Student: What is the target, and where does the binder sit on it?

Tutor: It is a DUF3805 domain-containing protein from Bacteroidota, possibly just one domain of it. The site spans a face of strands, rich in charged side chains around a tryptophan, plus a neighboring helix and loops. All structures and outcomes here are computed predictions, not assay measurements.

Student: Here is the target sequence: MKYLLITFFLLLRIGDGTKDYTSVTGLYQIQIPDTWFVEVTGKWGEQYLKKGEYKGDFDIDIRSFLKEADAKASYYELLPTFKNATLTRLNEVEVIICSGIFEEEQEYNWVFYFGKYEIWCQYKFDPKTLDEAELAEVTKSMESMTFFNIE

And the starting design, a 65-residue minibinder: MKEVEEAEKASEEFEKKAEELLEELKKNEDDPEVRKLQLEIFLLYIKIKRKFVRAIRALKKEEEK

Backbone model:
């Protein structure tokens, strides 16, 4: 029993194929596929790229408020632009999930609120070239997001 | 190579100016009209930043040919 559980657990870990990335400021950590890499686009921005051909752009951009971010207020501000906006929680962190088509590109947004920060995670692609595996990788990475108090 | 460097410099300057503007608007973030403006500016910033990223990527591909 115990030996089988240990062996099963080890086999599950071997099949993961992901790595952790911690943002420059230390605000967030995200799990991404081993084949991806990050280009820092500023103090508060990262672009996630993969080797070879890829279809969409995956970017994370951060802004802050003077005081604790008000996710509910932000939700109502987004509704005129994103009719499908949903305020929910992922891993105990408030997130607005929304999407739409703008300038012939599909946008998928996960907007996290943690402390005084708004973390805007966006995946954009041409809907004519939808890569469902790539979208699934991004979605899984969003579900792995964790945040740390950096003041 | 020189075109890539010029585009990267322009992108960095854009980032700096956008950050300065958003920081200035924070002073009045309790005003609902300012708060809405902050959001609109931030969404525009993300859009323009993505255009820079795509342009720089395209320029780098041309240099590899």
């Amino acid at each position: 029993m115990k030996y089988l559980l240990i062996t099963f657990f080890l086999l599950l870990r071997i099949g993961d194929g992901t790595k952790d990335y911690t943002s420059v400021t230390g605000l967030y950590q995200i799990q991404i596929p081993d084949t991806w890499f990050v280009e820092v686009t500023g103090k508060w921005g990262e672009q996630y790229l993969k080797k070879g051909e890829y279809k969409g752009d995956f970017d994370i951009d951060i802004r802050s408020f003077l005081k604790e971010a008000d996710a509910k207020a932000s939700y109502y501000e987004l509704l005129p632009t994103f009719k499908n906006a949903t305020l929910t929680r992922l891993n105990e962190v408030e997130v607005i999930i929304c999407s739409g088509i703008f300038e012939e590109e599909q946008e998928y947004n996960w907007v996290f609120y943690f402390g005084k920060y708004e973390i805007w995670c966006q995946y954009k692609f041409d809907p004519k070239t939808l890569d469902e595996a790539e979208l699934a990788e991004v979605t899984k990475s969003m579900e792995s997001m964790t945040f740390f108090n950096i003041e | 190579m020189k075109e890539v460097e010029e585009a990267e410099k322009a992108s960095e300057e854009f980032e700096k100016k956008a950050e300065e503007l958003l920081e200035e608007l924070k002073k009045n973030e309790d005003d609902p009209e300012v708060r809405k403006l902050q959001l609109e500016i931030f969404l525009l910033y993300i859009k323009i930043k993505r255009k820079f990223v795509r342009a720089i990527r395209a320029l780098k591909k041309e240099e590899e040919k």

How do they meet?

Tutor: Mostly through the binder's second helix. Its Leu39, Phe42, Leu43 and Ile46 cover the target's Leu78 and Trp120 region, flanked by salt bridges. The binder's first helix and connecting loop reach the target's Ser64 to Lys67.

Student: The first trial swaps L43F/Y45F into the binder. How does it fare?

Tutor: It ranks worse than the start, which remains the current lead. Phe43 rests on the target's Trp120 as leucine did, while position 45 loses its faint contact with the target's Asp61. The binder's Ile46 also leaves Trp120, perhaps crowded by the new ring, though neither swap is isolated.

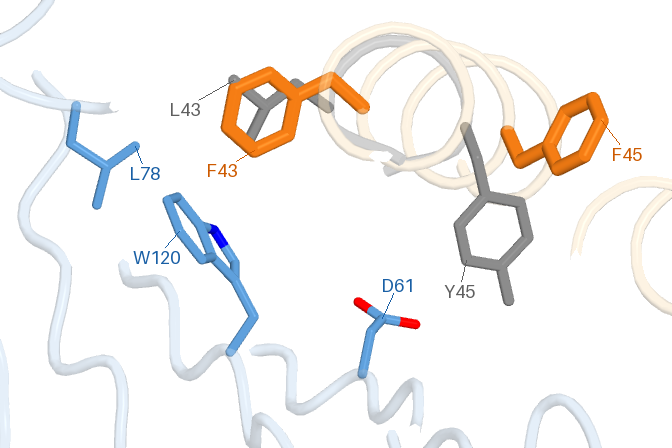
L43F/Y45F near the target's Asp61, Leu78 and Trp120, with old side chains gray, new ones orange and target residues blue. Throughout, dashed lines are the polar contacts of just the one model drawn; a bond that most other predictions lack is treated as absent in the text.

Student: What about Q38K/R57M?

Tutor: The calculation disfavors it. Gln38 only grazed the target's Arg63; Lys38 hydrogen-bonds to the target's Ser64 backbone but brings a positive charge beside that arginine. Met57 trades a salt bridge with the target's Asp57 for nonpolar contact with its Leu49. Either change could be costly.

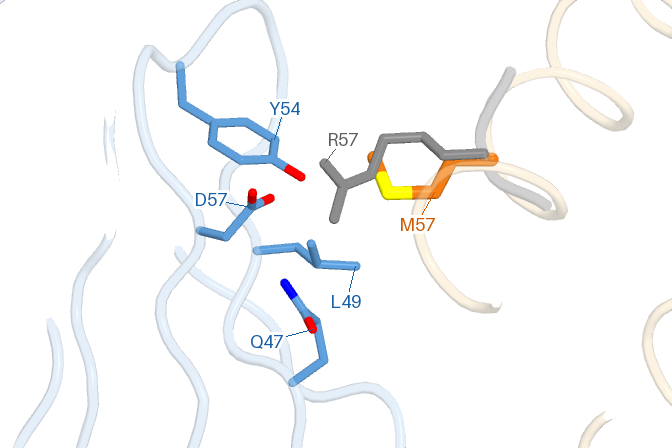
R57M with the target's Gln47, Leu49, Tyr54 and Asp57.

Student: And Q38S/V53L?

Tutor: That ranks better and becomes the current lead. Ser38, like glutamine, just brushes the target's Arg63. Val53 lay against the target's Gln47, and the longer Leu53 reaches its Thr41. The binder's Leu39 also gains contact with Arg63. Closer packing may explain the gain, but the swaps share the credit.

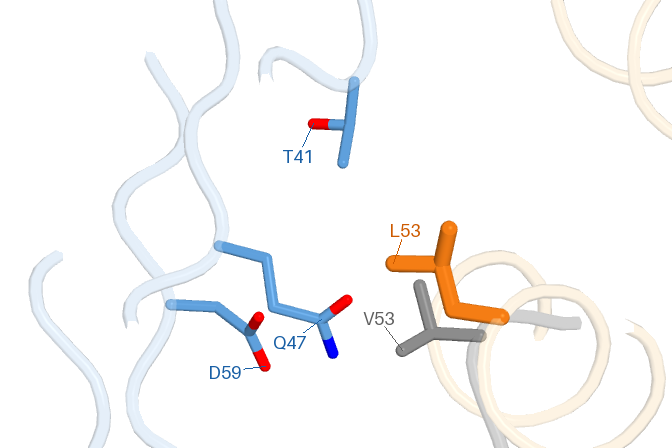
V53L with the target's Thr41, Gln47 and Asp59.

Student: With those carried forward, what does K27S/R50I do?

Tutor: It scores level with the current lead and is not kept. Position 27 skims the target's Leu66 either way. Arg50 had a salt bridge to the target's Asp59 and a hydrogen bond to its Gln122, but sat near its positive Lys124. Ile50 simply leans on Asp59, so lost attraction and relieved repulsion may cancel.

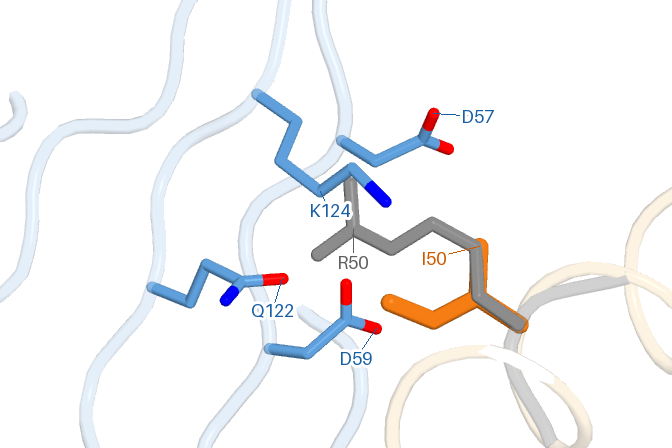
R50I with the target's Asp57, Asp59, Gln122 and Lys124.

Student: How does Y45F/K51H compare?

Tutor: The ranking hardly moves. His51 gives up lysine's salt bridge with the target's Glu103, which therefore seems dispensable, and Phe45 again makes no lasting contact. That tolerance casts suspicion on L43F in the first trial, although the backgrounds differ.

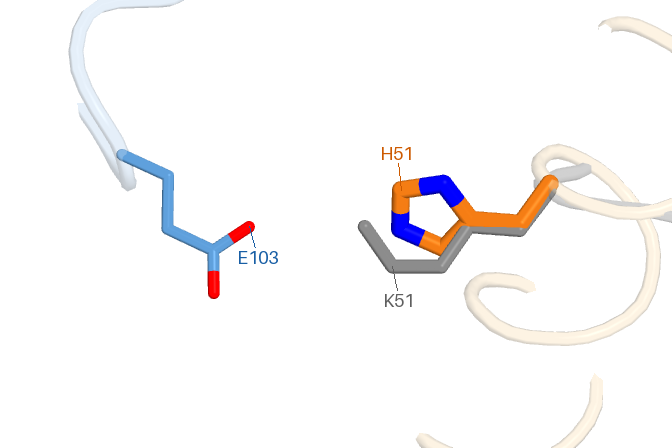
K51H with the target's Glu103.

Student: What happens with K27N/R50D?

Tutor: It is computed to be neutral. Asn27 stays at the fringe of the target's Leu66. Asp50 reverses arginine's situation, pairing with the target's Lys124 while facing its negative Asp59. Either charge apparently meets both a partner and an opponent here.

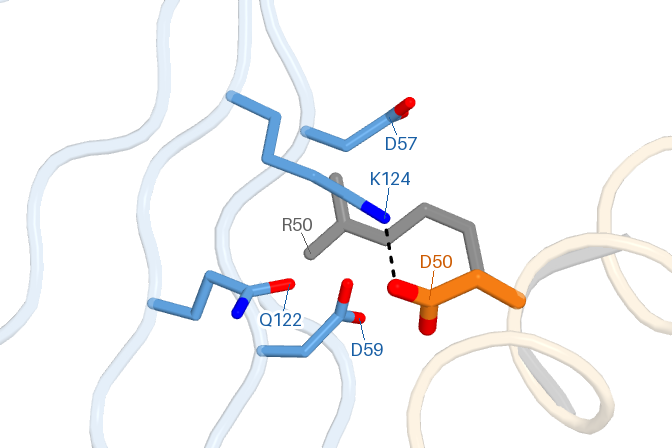
R50D with the target's Asp57, Asp59, Gln122 and Lys124.

Student: And L43M/R50L?

Tutor: This pair is expected to enhance affinity, and it becomes the current lead. Flexible Met43 keeps leucine's contact with the target's Trp120 and adds its Leu78. Leu50 sheds arginine's polar contacts and its repulsion from the target's Lys124, lying against the target's Asp57. The binder's Ser38 now hydrogen-bonds to the target's Arg63. Since isoleucine at 50 brought no gain, methionine may matter more, but that is inference.

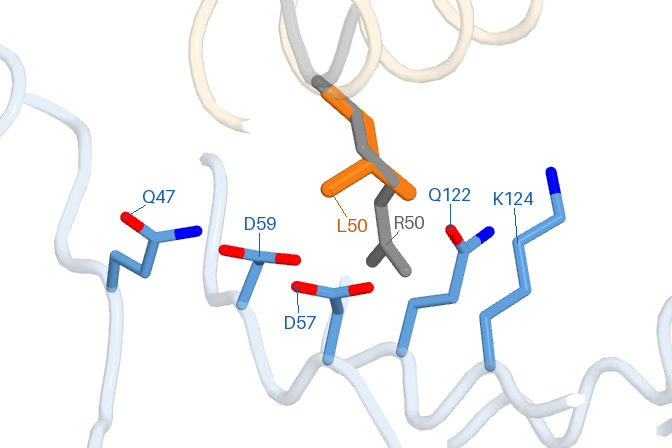
R50L with the target's Gln47, Asp57, Asp59, Gln122 and Lys124.

Student: Building on that, what about F42Y/L50G?

Tutor: It ranks about the same, so the current lead stands. Phe42 nestled against the target's Asp61, Ile62, Arg63 and Trp120. Tyr42 stays against Arg63 and Trp120 and hydrogen-bonds to the Ile62 backbone. Gly50 loses touch with the target. Either the new bond compensates or Leu50 contributes little.

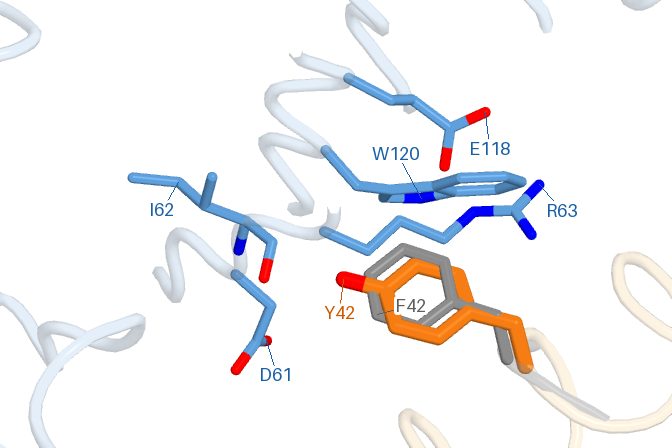
F42Y with the target's Asp61, Ile62, Arg63, Glu118 and Trp120.

Student: What does E15N/K47A do?

Tutor: The calculation shows no preference. Asn15, in the first helix, comes just within reach of the target's Thr41, where glutamate had no stable contact. Ala47 drops lysine's salt bridge to the target's Glu103, possibly cheaply because the binder's Lys51 still serves that residue.

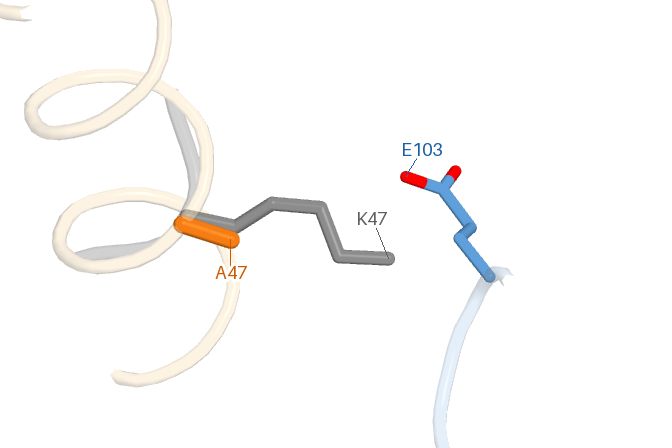
K47A with the target's Glu103.

Student: How about R35S/R54N?

Tutor: It scores below the current lead. Arg35 lay against the target's Phe65, hydrogen-bonded to its Ser74 and Asp70 backbone, and formed a salt bridge with its Glu77. Little Ser35 manages only a hydrogen bond to Glu77. Asn54 exchanges salt bridges with the target's Asp57 and Glu105 for a hydrogen bond to its Gln47. Short side chains probably cannot span these sites, though either loss could dominate.

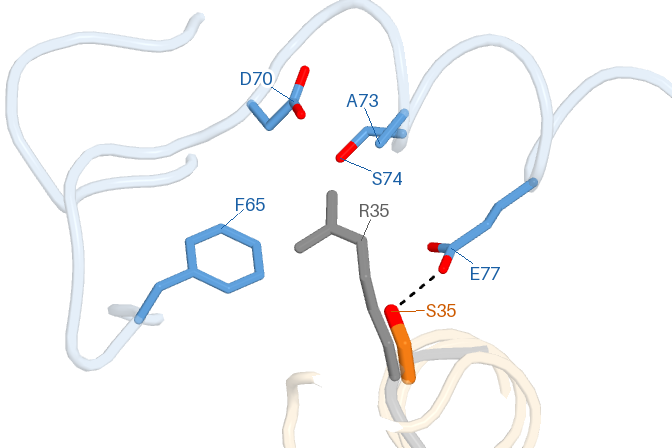
R35S with the target's Phe65, Asp70, Ala73, Ser74 and Glu77.

Student: And P32D/L39M?

Tutor: Predicted affinity is essentially unchanged. Asp32 loses proline's marginal contact with the target's Glu77. Met39 keeps leucine's contact with the target's Leu78 and shifts from Glu77 to its Ser74 and Trp120. Either nonpolar side chain seems to suit this spot.

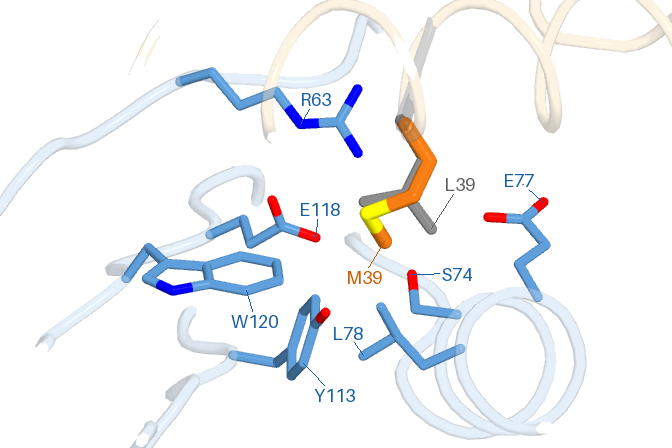
L39M with the target's Ser74, Glu77, Leu78 and Trp120.

Student: What comes of K26R/R57K?

Tutor: It ranks alongside the current lead. Arg26 reproduces lysine's hydrogen bonds to the target's Ser64 and its packing with Phe65 and Leu66. Lys57 loses the salt bridge to the target's Asp57 and only grazes its Tyr54, so that bridge looks optional.

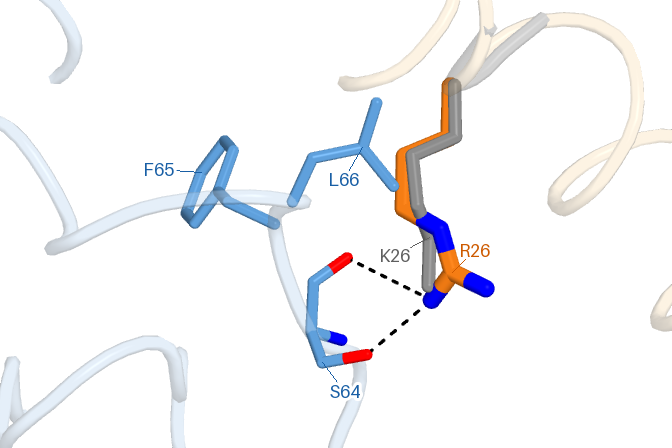
K26R with the target's Ser64, Phe65 and Leu66.

Student: What about S38L/M43R?

Tutor: It is neither favored nor disfavored. Leu38 forfeits serine's hydrogen bond to the target's Arg63. Arg43 leaves the target's Leu78 but lies along its Phe82 and Trp120 and forms a salt bridge with its Glu107. Arginine's long, flexible stem may stand in for methionine.

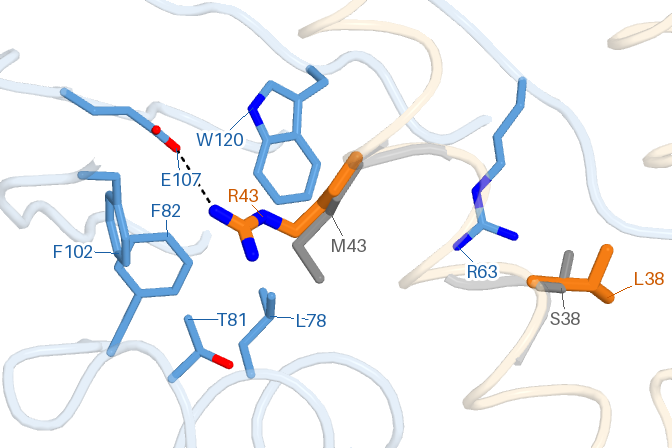
M43R/S38L with the target's Arg63, Leu78, Phe82, Glu107 and Trp120.

Student: How does R35Y/K51A fare?

Tutor: The calculation finds no real difference. Tyr35 lacks the salt bridge to the target's Glu77, yet preserves arginine's packing and hydrogen bonds and adds the target's Ala73. Reach and hydrogen bonding thus seem to matter more than charge at 35. Ala51, like histidine earlier, lets go of the target's Glu103.

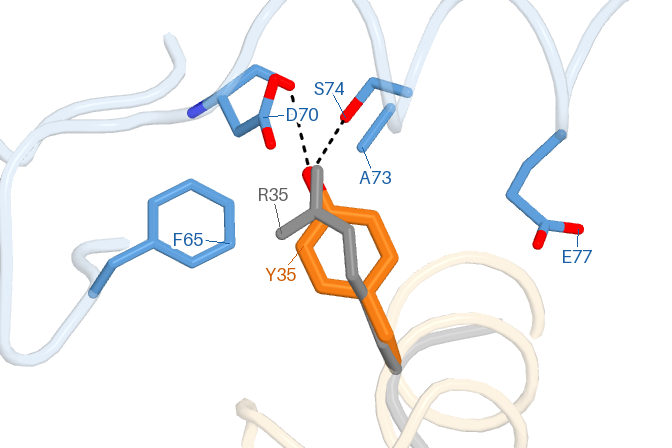
R35Y with the target's Phe65, Asp70, Ala73, Ser74 and Glu77.

Student: And L39P/R57A?

Tutor: It ranks far worse. Pro39 loses leucine's snug contact with the target's Glu77 and Leu78, and Ala57 loses the salt bridge to its Asp57. The binder's Arg35 and Lys26 also lose backbone hydrogen bonds to the target. Proline lacks the amide hydrogen a helix needs, so distortion is the likelier cause, especially as the bridge at 57 looked optional.

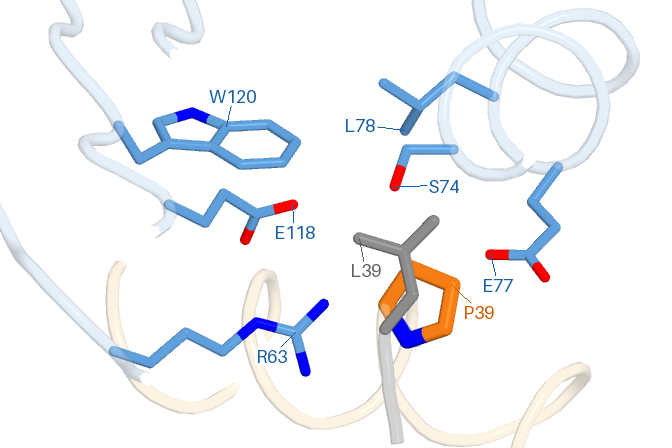
L39P with the target's Arg63, Ser74, Glu77, Leu78 and Trp120.

Student: What does E29A/P32M do?

Tutor: It scores on a par with the current lead. In the binder's loop, Ala29 abandons glutamate's contacts with the target's Phe65 and Leu66, including a backbone hydrogen bond. Met32, like proline, hardly reaches the target's Glu77. The contacts don't explain why those losses cost so little.

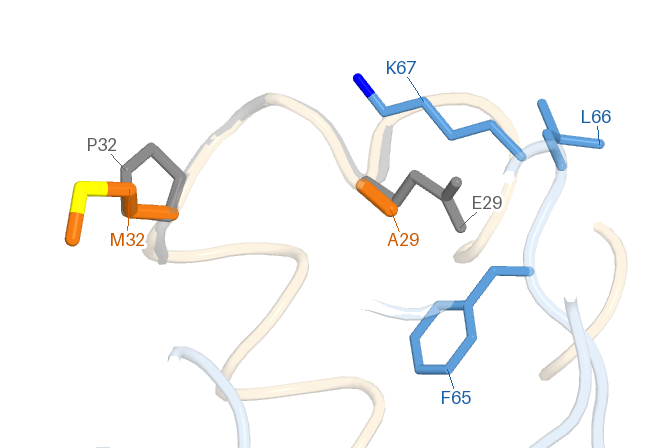
E29A/P32M with the target's Phe65, Leu66 and Lys67.

Student: Which design is best overall?

Tutor: The one carrying Q38S/L43M/R50L/V53L, which ranks better than the start and has a confidently predicted interface.

Its sequence is: MKEVEEAEKASEEFEKKAEELLEELKKNEDDPEVRKLSLEIFMLYIKIKLKFLRAIRALKKEEEK

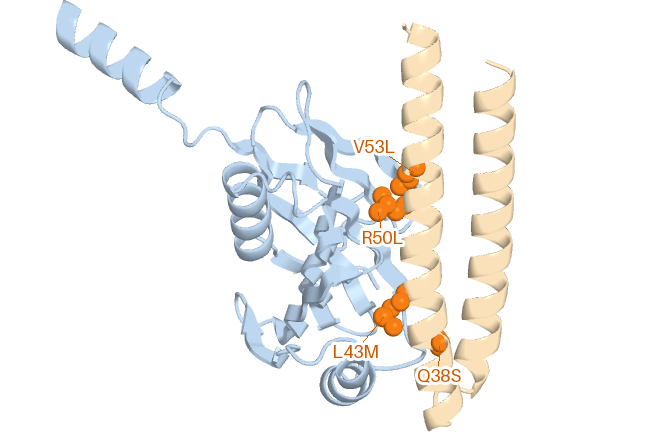
The whole final complex, with the target pale blue, the binder pale orange and side chains that differ from the start as orange spheres.

Student: So what does this target want from a binder?

Tutor: The predictions favor an unbroken helix covering the target's Leu78 and Trp120, with leucine or methionine at binder position 39, an aromatic ring at 42, a long flexible side chain at 43, and Ile46 alongside. They favor a large hydrogen-bonding residue at 35, and lysine or arginine at 26 works against the target's Ser64. Serine at 38 and leucines at 50 and 53 belong to the best design, though 38 and 50 tolerate alternatives. Salt bridges from 47, 51 and 57 each look expendable.

Avoid proline at 39 above all, and avoid shortening Arg35 and Arg54 together. Be wary of phenylalanine at 43 and of lysine at 38, beside the target's Arg63. Since the swaps all came in pairs, these preferences remain inferences.